# Shaping a minibinder for a cupin type-2 domain-containing protein

The target is a cupin type-2 domain-containing protein.

Target sequence: MTELLSTQRTYDAESLVRFSNEKAIVTEIAITPHSSIAVWGVRPGQQVPAHTHPDGQDTWIMVRGELTYYLGDGQKKVISAGQIDVAEPLQVHGAINEGTEDAVFLSIYSAPTLKVIPATP

Starting minibinder, 68 residues: MRVIIDVKMSREKLEELLEELNEPMKPEEVMLAVLNFVDENYEPDADTWYELIFERDENGLYRYVKVN

The two are predicted to dock like this:
């Protein structure tokens, strides 16, 4: 007997994203054996602190607004809707909303175990 | 399935962090909680690394299980 996979395959990031006045909010979209996908809501003044992943690639896709991305070694870049940042293993990444509007981005972490090392911008 | 986070802090701060992580959490919430704690409690003189290990329970939430 063949059982149909009844899991959701399509998602609307803007419908799933949540915000808080106190801190950035991450909302899980999907976890598979290969990767995890989440949407992040980042209000003005909030950040995702700088970090690295030793074993996986982390791909951040801006959906709405803009963020100042930490690239490591004091390097920063403003990333806005439609732009994508790809952090290879051990590449520093993180972001702060220095604008006046809410920012939304997707993250795709490409490894079976989420390993995290805090870093300095 | 595991979440593993390396942190550098004093034992006193580690104990404070672990008390904040005493309930099961979603994996991304675990990451953000630890990262924010480290950022808010920066200790430039700390020299000890700890490896925080979280494992997934039957409800898909992650519990602290071990520190190395």
């Amino acid at each position: 007997m063949t059982e149909l996979l009844s899991t959701q395959r399509t998602y609307d990031a803007e419908s799933l994203v949540r915000f808080s006045n106190e801190k950035a909010i991450v909302t899980e979209i999907a976890i598979t054996p290969h990767s995890s996908i989440a949407v992040w809501g980042v209000r003005p003044g909030q950040q995702v602190p700088a970090h690295t992943h030793p074993d996986g690639q982390d791909t951040w896709i801006m959906v709405r607004g803009e963020l100042t991305y930490y690239l490591g070694d004091g390097q920063k870049k403003v990333i806005s809707a439609g732009q994508i940042d790809v952090a290879e293993p051990l590449q520093v990444h993180g972001a702060i909303n220095e604008g006046t509007e809410d920012a939304v981005f997707l993250s795709i972490y490409s490894a079976p175990t989420l390993k995290v090392i805090p870093a300095t911008p | 399935m595991r979440v593993i986070i390396d942190v550098k802090m004093s034992r006193e701060k580690l104990e404070e962090l672990l008390e904040e992580l005493n309930e099961p959490m979603k994996p991304e919430e675990v990451m953000l909680a630890v990262l924010n704690f480290v950022d808010e409690n920066y200790e430039p003189d700390a020299d000890t690394w700890y490896e925080l290990i979280f494992e997934r329970d039957e409800n898909g939430l992650y519990r602290y299980v071990k520190v190395n």

Every structure and outcome here is a computed prediction of the interface, and none is a laboratory measurement.

## The binder's first strand and second helix

Round 1. Ile5, on the binder's first strand, rests against target Val116. What happens when I5L rearranges the same atoms into leucine?

Result: The variant comes out behind the starting design in the prediction. It has no reliable placement on the target, so its contacts cannot be read. Leucine is about as hydrophobic as isoleucine but branches farther from the backbone, which suggests that shape matters here.

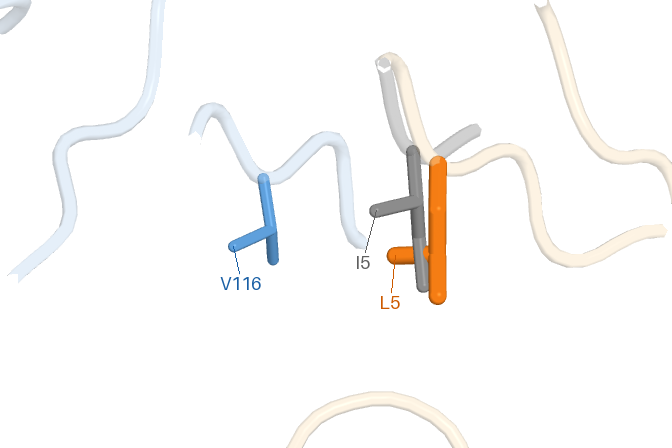
The I5L mutation beside target Val116, with the old side chain in gray, the new one in orange and target residues in blue. In every panel, a dashed line is a polar contact in that particular model; only those that persist from model to model count as bonds in the text.

Round 2. How does the binder's second helix respond to P27K, E28V and D39T together?

Result: This is a predicted loss, with no dependable pose. In the starting design, binder Pro27 grazes target Glu28, Ile31 and Leu114, and the binder's own Glu28 lies against target Val26 and Ala38. Binder Asp39 hydrogen-bonds to target Gln47 and touches Pro49. Any of these contacts could be disturbed, and the effects cannot be separated.

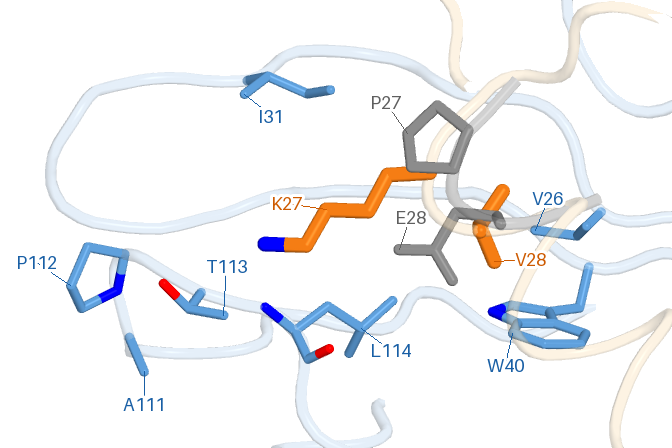
E28V and P27K, laid onto the earlier design's pose, near target Val26, Ile31, Trp40 and Leu114.

Round 3. What does a positive charge do at binder position 5, with I5K?

Result: Lysine comes out behind the starting design. Where isoleucine meets target Val116, the prediction now offers no trustworthy arrangement. A likely reason is the cost of drawing a charged group out of water and into nonpolar surroundings.

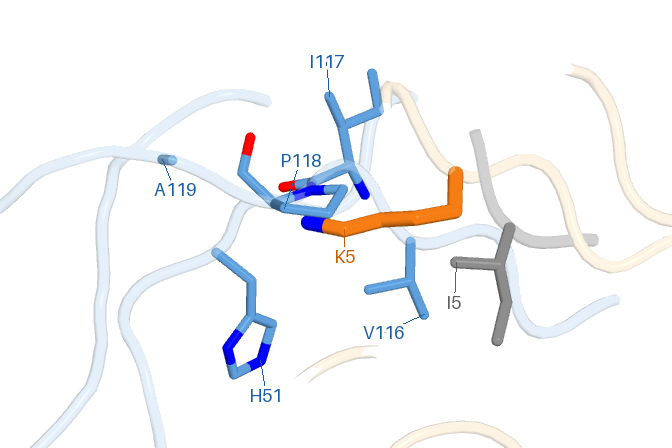
I5K, laid onto the earlier design's pose, near target His51, Val116, Ile117 and Pro118.

Round 4. Val38, on the binder's second helix, touches target Pro118. What follows when V38A shortens it?

Result: A predicted loss follows, and the binder's position becomes uncertain. A proline ring offers a small nonpolar surface, which valine reaches and alanine's lone methyl group probably does not.

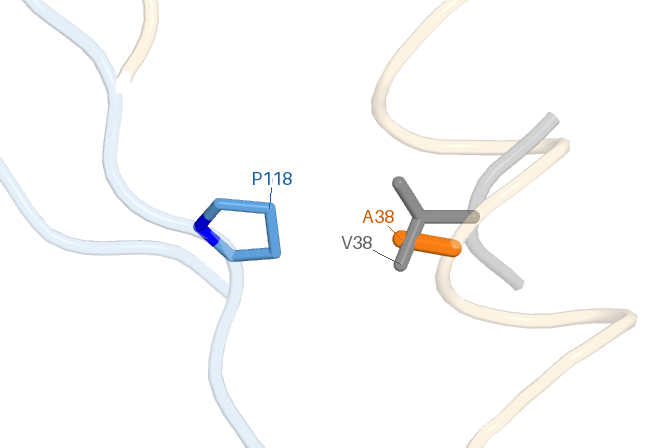
V38A beside target Pro118.

Round 5. One turn back along that helix, how does L35M fare?

Result: It too comes out behind, leaving the starting design as the current lead. Binder Leu35 sits among target Pro49, His51, Val116 and Pro118, whereas the methionine variant cannot be placed with confidence. A compact, branched side chain may fill this hollow better than a long, flexible one.

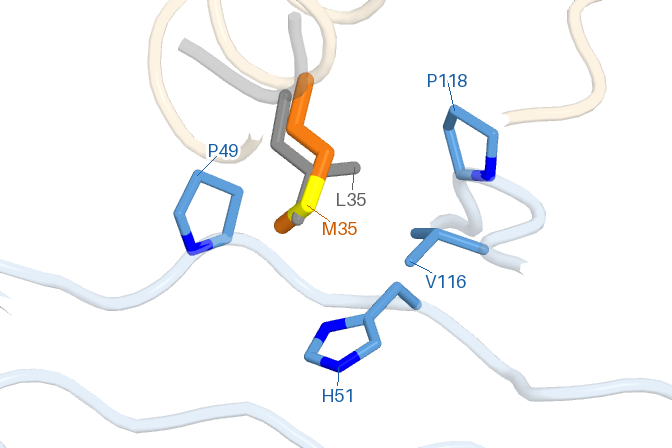
L35M among target Pro49, His51, Val116 and Pro118.

Round 6. What about methionine on the first strand, with I5M?

Result: I5M comes out ahead in the prediction and becomes the current lead. Binder Met5 touches target Val116 just as isoleucine does, so the differences lie elsewhere. Binder Arg2 now meets target Thr113, binder Val7 reaches target Pro118, and binder Arg56 forms a salt bridge with target Glu28. Meanwhile, binder Met31 loses target Trp40 and Leu114, and binder Leu35 loses target Val116. Methionine's flexibility may let the whole binder settle a little differently.

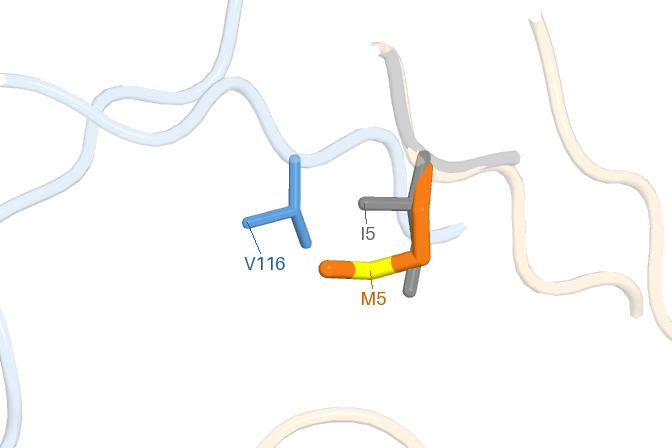
I5M beside target Val116.

## The hydrophobic face around target Val26, Trp40 and Val116

Round 7. What comes of combining V3I on the first strand, L32K on the second helix and N59E in a loop?

Result: The predicted loss is large, and no reliable pose remains. In the current lead, binder Val3 touches target Leu114, binder Leu32 nestles against target Ala24, Trp40 and Val48, and binder Asn59 has no lasting contact. Putting lysine on that nonpolar patch is the most plausible cause, though it is not tested alone.

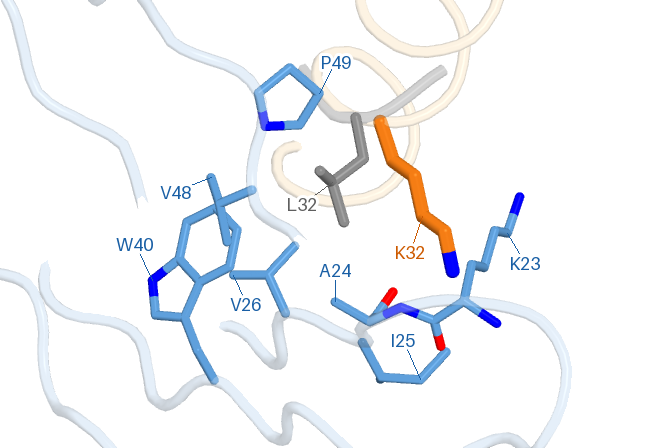
L32K, laid onto the earlier design's pose, near target Ala24, Val26, Trp40 and Val48.

Round 8. Near the start of the binder's second helix, E28F exchanges an acid for an aromatic ring. Which way does the prediction move?

Result: The variant comes out far ahead, and the current lead now carries I5M and E28F. Before the mutation, binder Glu28 forms a salt bridge with target Arg18 and touches Val26. Phenylalanine gives up the bridge, keeps target Val26 and adds Ser36, Tyr109 and Leu114. Covering this mostly nonpolar surface appears to be worth more than the charge pair.

Elsewhere, binder Arg2 gains a backbone hydrogen bond with target Pro112, binder Asp6 a salt bridge with target Lys115, and binder Pro27 a contact with target Ile31. Binder Met1 and Val3 lose some packing.

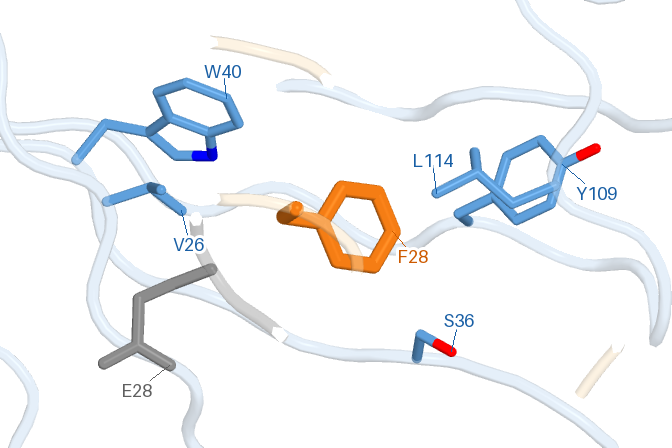
E28F, with the old binder laid onto the new pose, among target Val26, Ser36, Trp40, Tyr109 and Leu114.

Round 9. With binder Phe28 in place, what happens if M5I restores isoleucine?

Result: The two designs are about level, and the current lead keeps Met5. Either side chain touches target Val116. Binder Val3 regains target Leu114, while binder Leu35 loses target Val116. Methionine's earlier advantage therefore seems to depend on the rest of the interface.

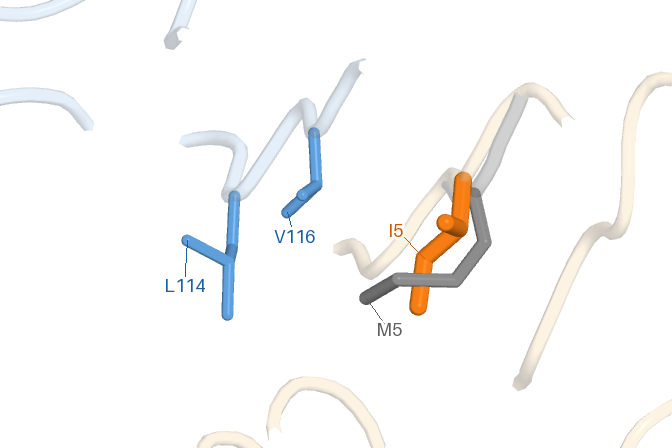
M5I beside target Leu114 and Val116.

Round 10. How do the larger aromatic side chains of P27W, F28Y and M31W affect the second helix?

Result: They fall far behind the current lead, with no credible placement on the target. Beforehand, binder Pro27 touches target Ile31, binder Phe28 occupies its patch, and binder Met31 fits among target Trp40, His51, Leu114 and Val116. Two tryptophans and an added hydroxyl may overcrowd this region, but no single mutation can be blamed.

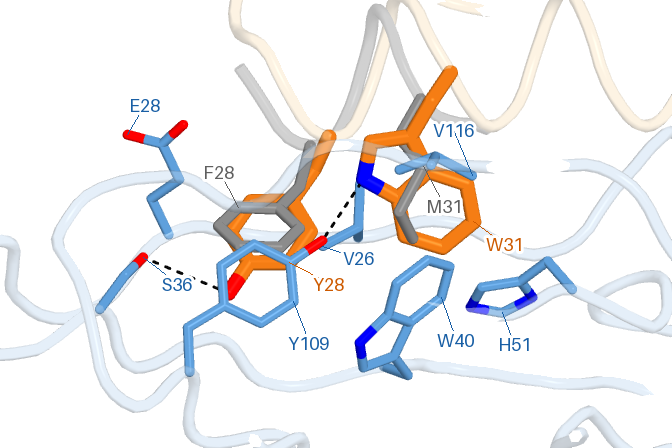
F28Y and M31W near target Val26, Ser36, Trp40, His51, Tyr109 and Val116.

Round 11. Glutamine is close to methionine in length but ends in a polar amide. What does M5Q do?

Result: It brings a predicted loss. Packing against target Val116 gives way to a hydrogen bond with that residue's backbone. Binder Phe28 picks up target Glu28, Ile31 and Ile37, but binder Met1 leaves target Tyr109 and Leu114, and binder Arg2 loses its bond to target Pro112. The new hydrogen bond may not repay the cost of taking an amide out of water.

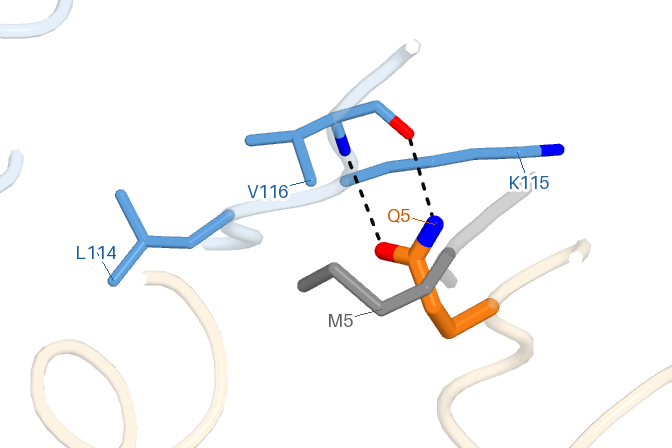
M5Q beside target Leu114, Lys115 and Val116.

Round 12. What if M31A, L32F and D39E redistribute bulk along the second helix?

Result: The combination comes out far behind. Binder Ala31 only brushes target Leu114 and Val116, and no longer reaches Trp40 or His51. Binder Phe32 keeps leucine's partners and adds target Pro49, while binder Glu39 preserves the hydrogen bond to target Gln47. New contacts from binder Pro27 and Phe28 to target Glu28 do not rescue the design. The gap left by methionine is the likeliest cause, although the other mutations may contribute.

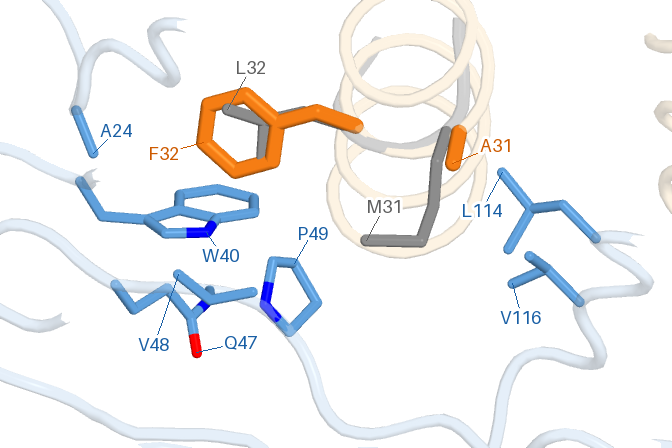
L32F and M31A near target Ala24, Trp40, Val48, Pro49, Leu114 and Val116.

Round 13. Where do I4W and M5H on the strand, joined by F28M on the helix, leave the design?

Result: They produce a large predicted loss. Binder Trp4 still touches target Lys115 but lacks isoleucine's backbone hydrogen bonds to target Leu114 and Val116, and binder Arg2 loses target Pro112 and Thr113. Binder His5 stays against target Val116. Binder Met28 trades target Ser36 and Tyr109 for Glu28, Ala38 and Trp40. Both the loosened strand pairing and the missing ring at binder position 28 could matter.

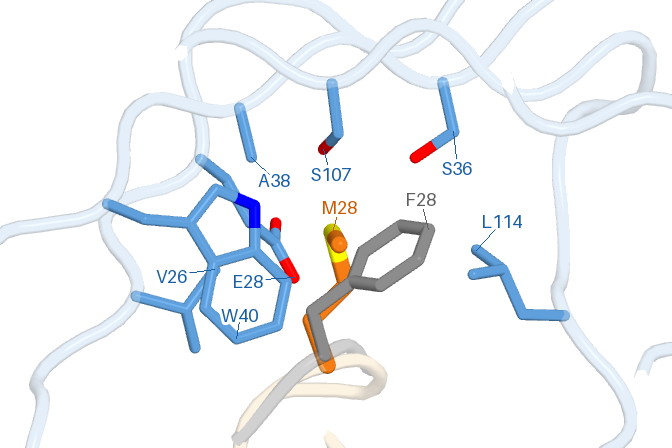
F28M among target Val26, Glu28, Ser36, Ala38, Trp40 and Leu114.

## The rim of the interface and the supporting strands

Round 14. How does the second helix take A33T, which adds a branch and a hydroxyl?

Result: The prediction is essentially unchanged, and the mutation is not kept. Neither alanine nor threonine makes a lasting contact with the target, which probably explains the tolerance. Binder Met31 loses target Leu114 without evident cost.

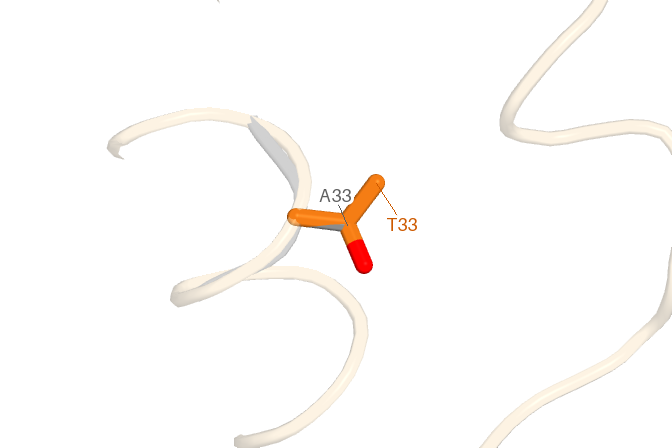
A33T, with no target residue close enough to be drawn.

Round 15. What is the effect of M1D at the binder's N terminus, D6R on the first strand and L35V on the second helix?

Result: This variant lands far behind the current lead. Binder Asp1 lacks methionine's contacts with target Tyr109 and Leu114. Binder Arg6 keeps the backbone bond to target Val116 but loses the salt bridge with Lys115, whose charge it now shares. The shorter binder Val35 misses target Val116, and binder Arg2 loses its backbone bonds. A little new packing appears elsewhere, but each mutation removes a contact, so they may share the blame.

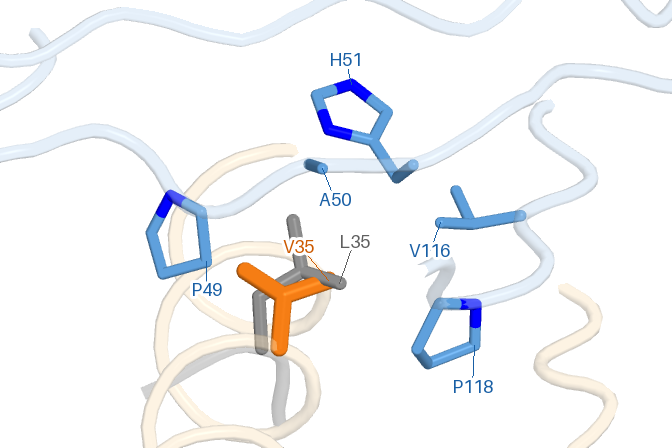
L35V among target Pro49, Ala50, His51, Val116 and Pro118.

Round 16. What happens when R2A trims a long, charged side chain from the first strand?

Result: There is no clear predicted gain or loss, and the current lead stays. Like arginine, binder Ala2 hydrogen-bonds to target Pro112 and Leu114 and touches Thr113. Those bonds run from backbone to backbone, so the rest of the arginine appears dispensable.

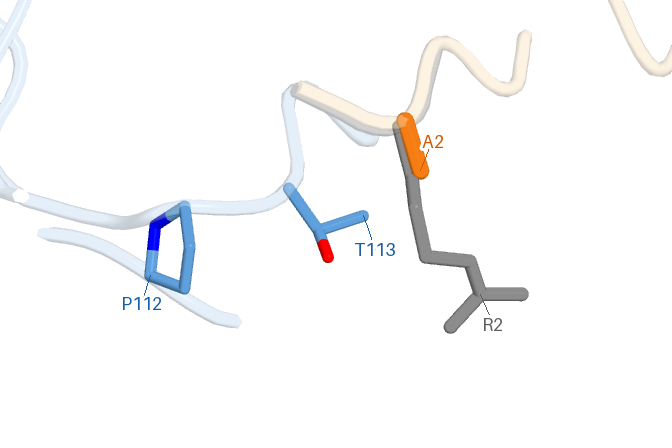
R2A beside target Pro112 and Thr113.

Round 17. Does reversing a charge on the second helix, with E29K, change the ranking?

Result: It comes out about even and is not carried forward. Binder Glu29 only skims target Val26, whereas binder Lys29 makes a backbone hydrogen bond to target Glu28. Binder Phe28 also gains contacts with that glutamate, and binder Leu32 reaches target Val26. Extra contacts alone do not guarantee a predicted gain.

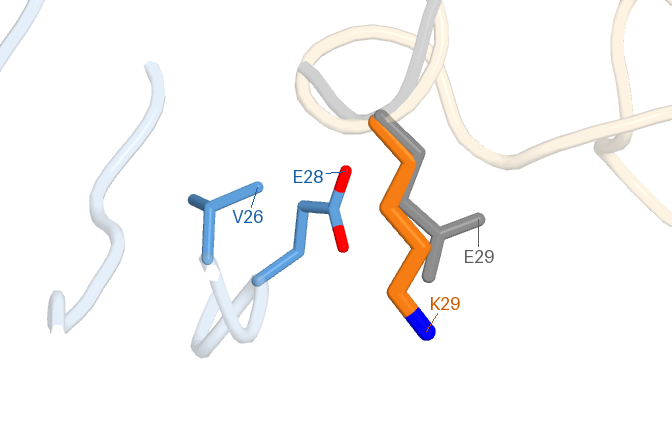
E29K beside target Val26 and Glu28.

Round 18. What does M5I do in company with Y62A and Y64L on the binder's third strand?

Result: The trio brings a predicted gain and becomes the current lead. Binder Ile5 keeps the contact with target Val116, while binder positions 62 and 64 have no lasting target contact before or after. Binder Met1, Val3 and Ile4 gain target Ile31, Leu114 and Thr113, respectively. Binder Arg2 loses its bond to target Pro112, and binder Asp6 loses target Lys115 and Ile117.

Because M5I alone is neutral in round 9, the tyrosine replacements probably contribute, perhaps through the binder's own fold. The contacts do not explain how.

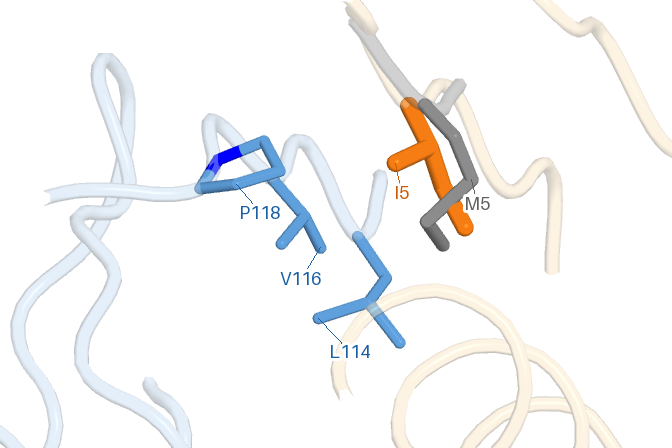
M5I beside target Leu114, Val116 and Pro118.

## The whole interface

The design from round 18 is the best overall, coming out far ahead of the start with a confidently predicted interface. It carries E28F, Y62A and Y64L, with position 5 back at isoleucine.

Final sequence: MRVIIDVKMSREKLEELLEELNEPMKPFEVMLAVLNFVDENYEPDADTWYELIFERDENGLARLVKVN

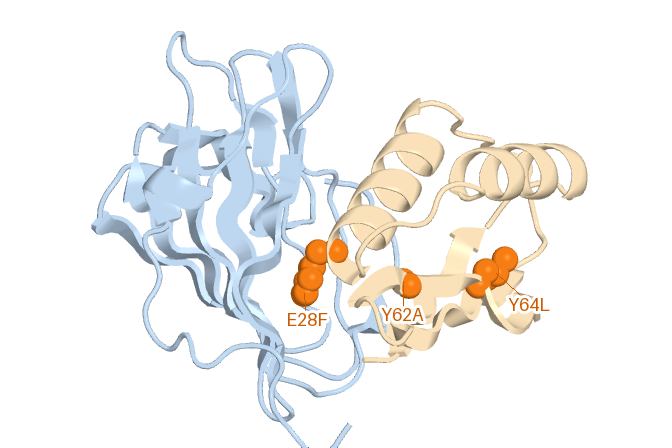
The whole final complex, with the target in pale blue, the binder in pale orange and the side chains that differ from the start as orange spheres.

So what does this target want from a binder? The predictions favor a strand whose backbone, at binder positions 2, 4 and 6, pairs with target Leu114 and Val116. The side chain at binder position 2 can be small. Position 5 is more selective, favoring isoleucine or methionine over leucine, lysine or glutamine.

They also favor a helix that covers the target's nonpolar face. The clearest preference is for phenylalanine at binder position 28, against target Val26, Ser36, Tyr109 and Leu114. Single mutations support keeping binder Leu35 and Val38 near target Pro118. Binder Met31 and Leu32 against target Trp40, and binder Asp39 bonded to target Gln47, also look worth keeping, though that evidence comes only from combined mutations.

Binder positions 29 and 33 tolerate the changes tried, and positions 62 and 64 need not be tyrosine. On the whole, the predictions favor designs that avoid putting charge on the nonpolar patches, shrinking or overfilling the helix's contact face, or loosening the backbone pairing of the strand.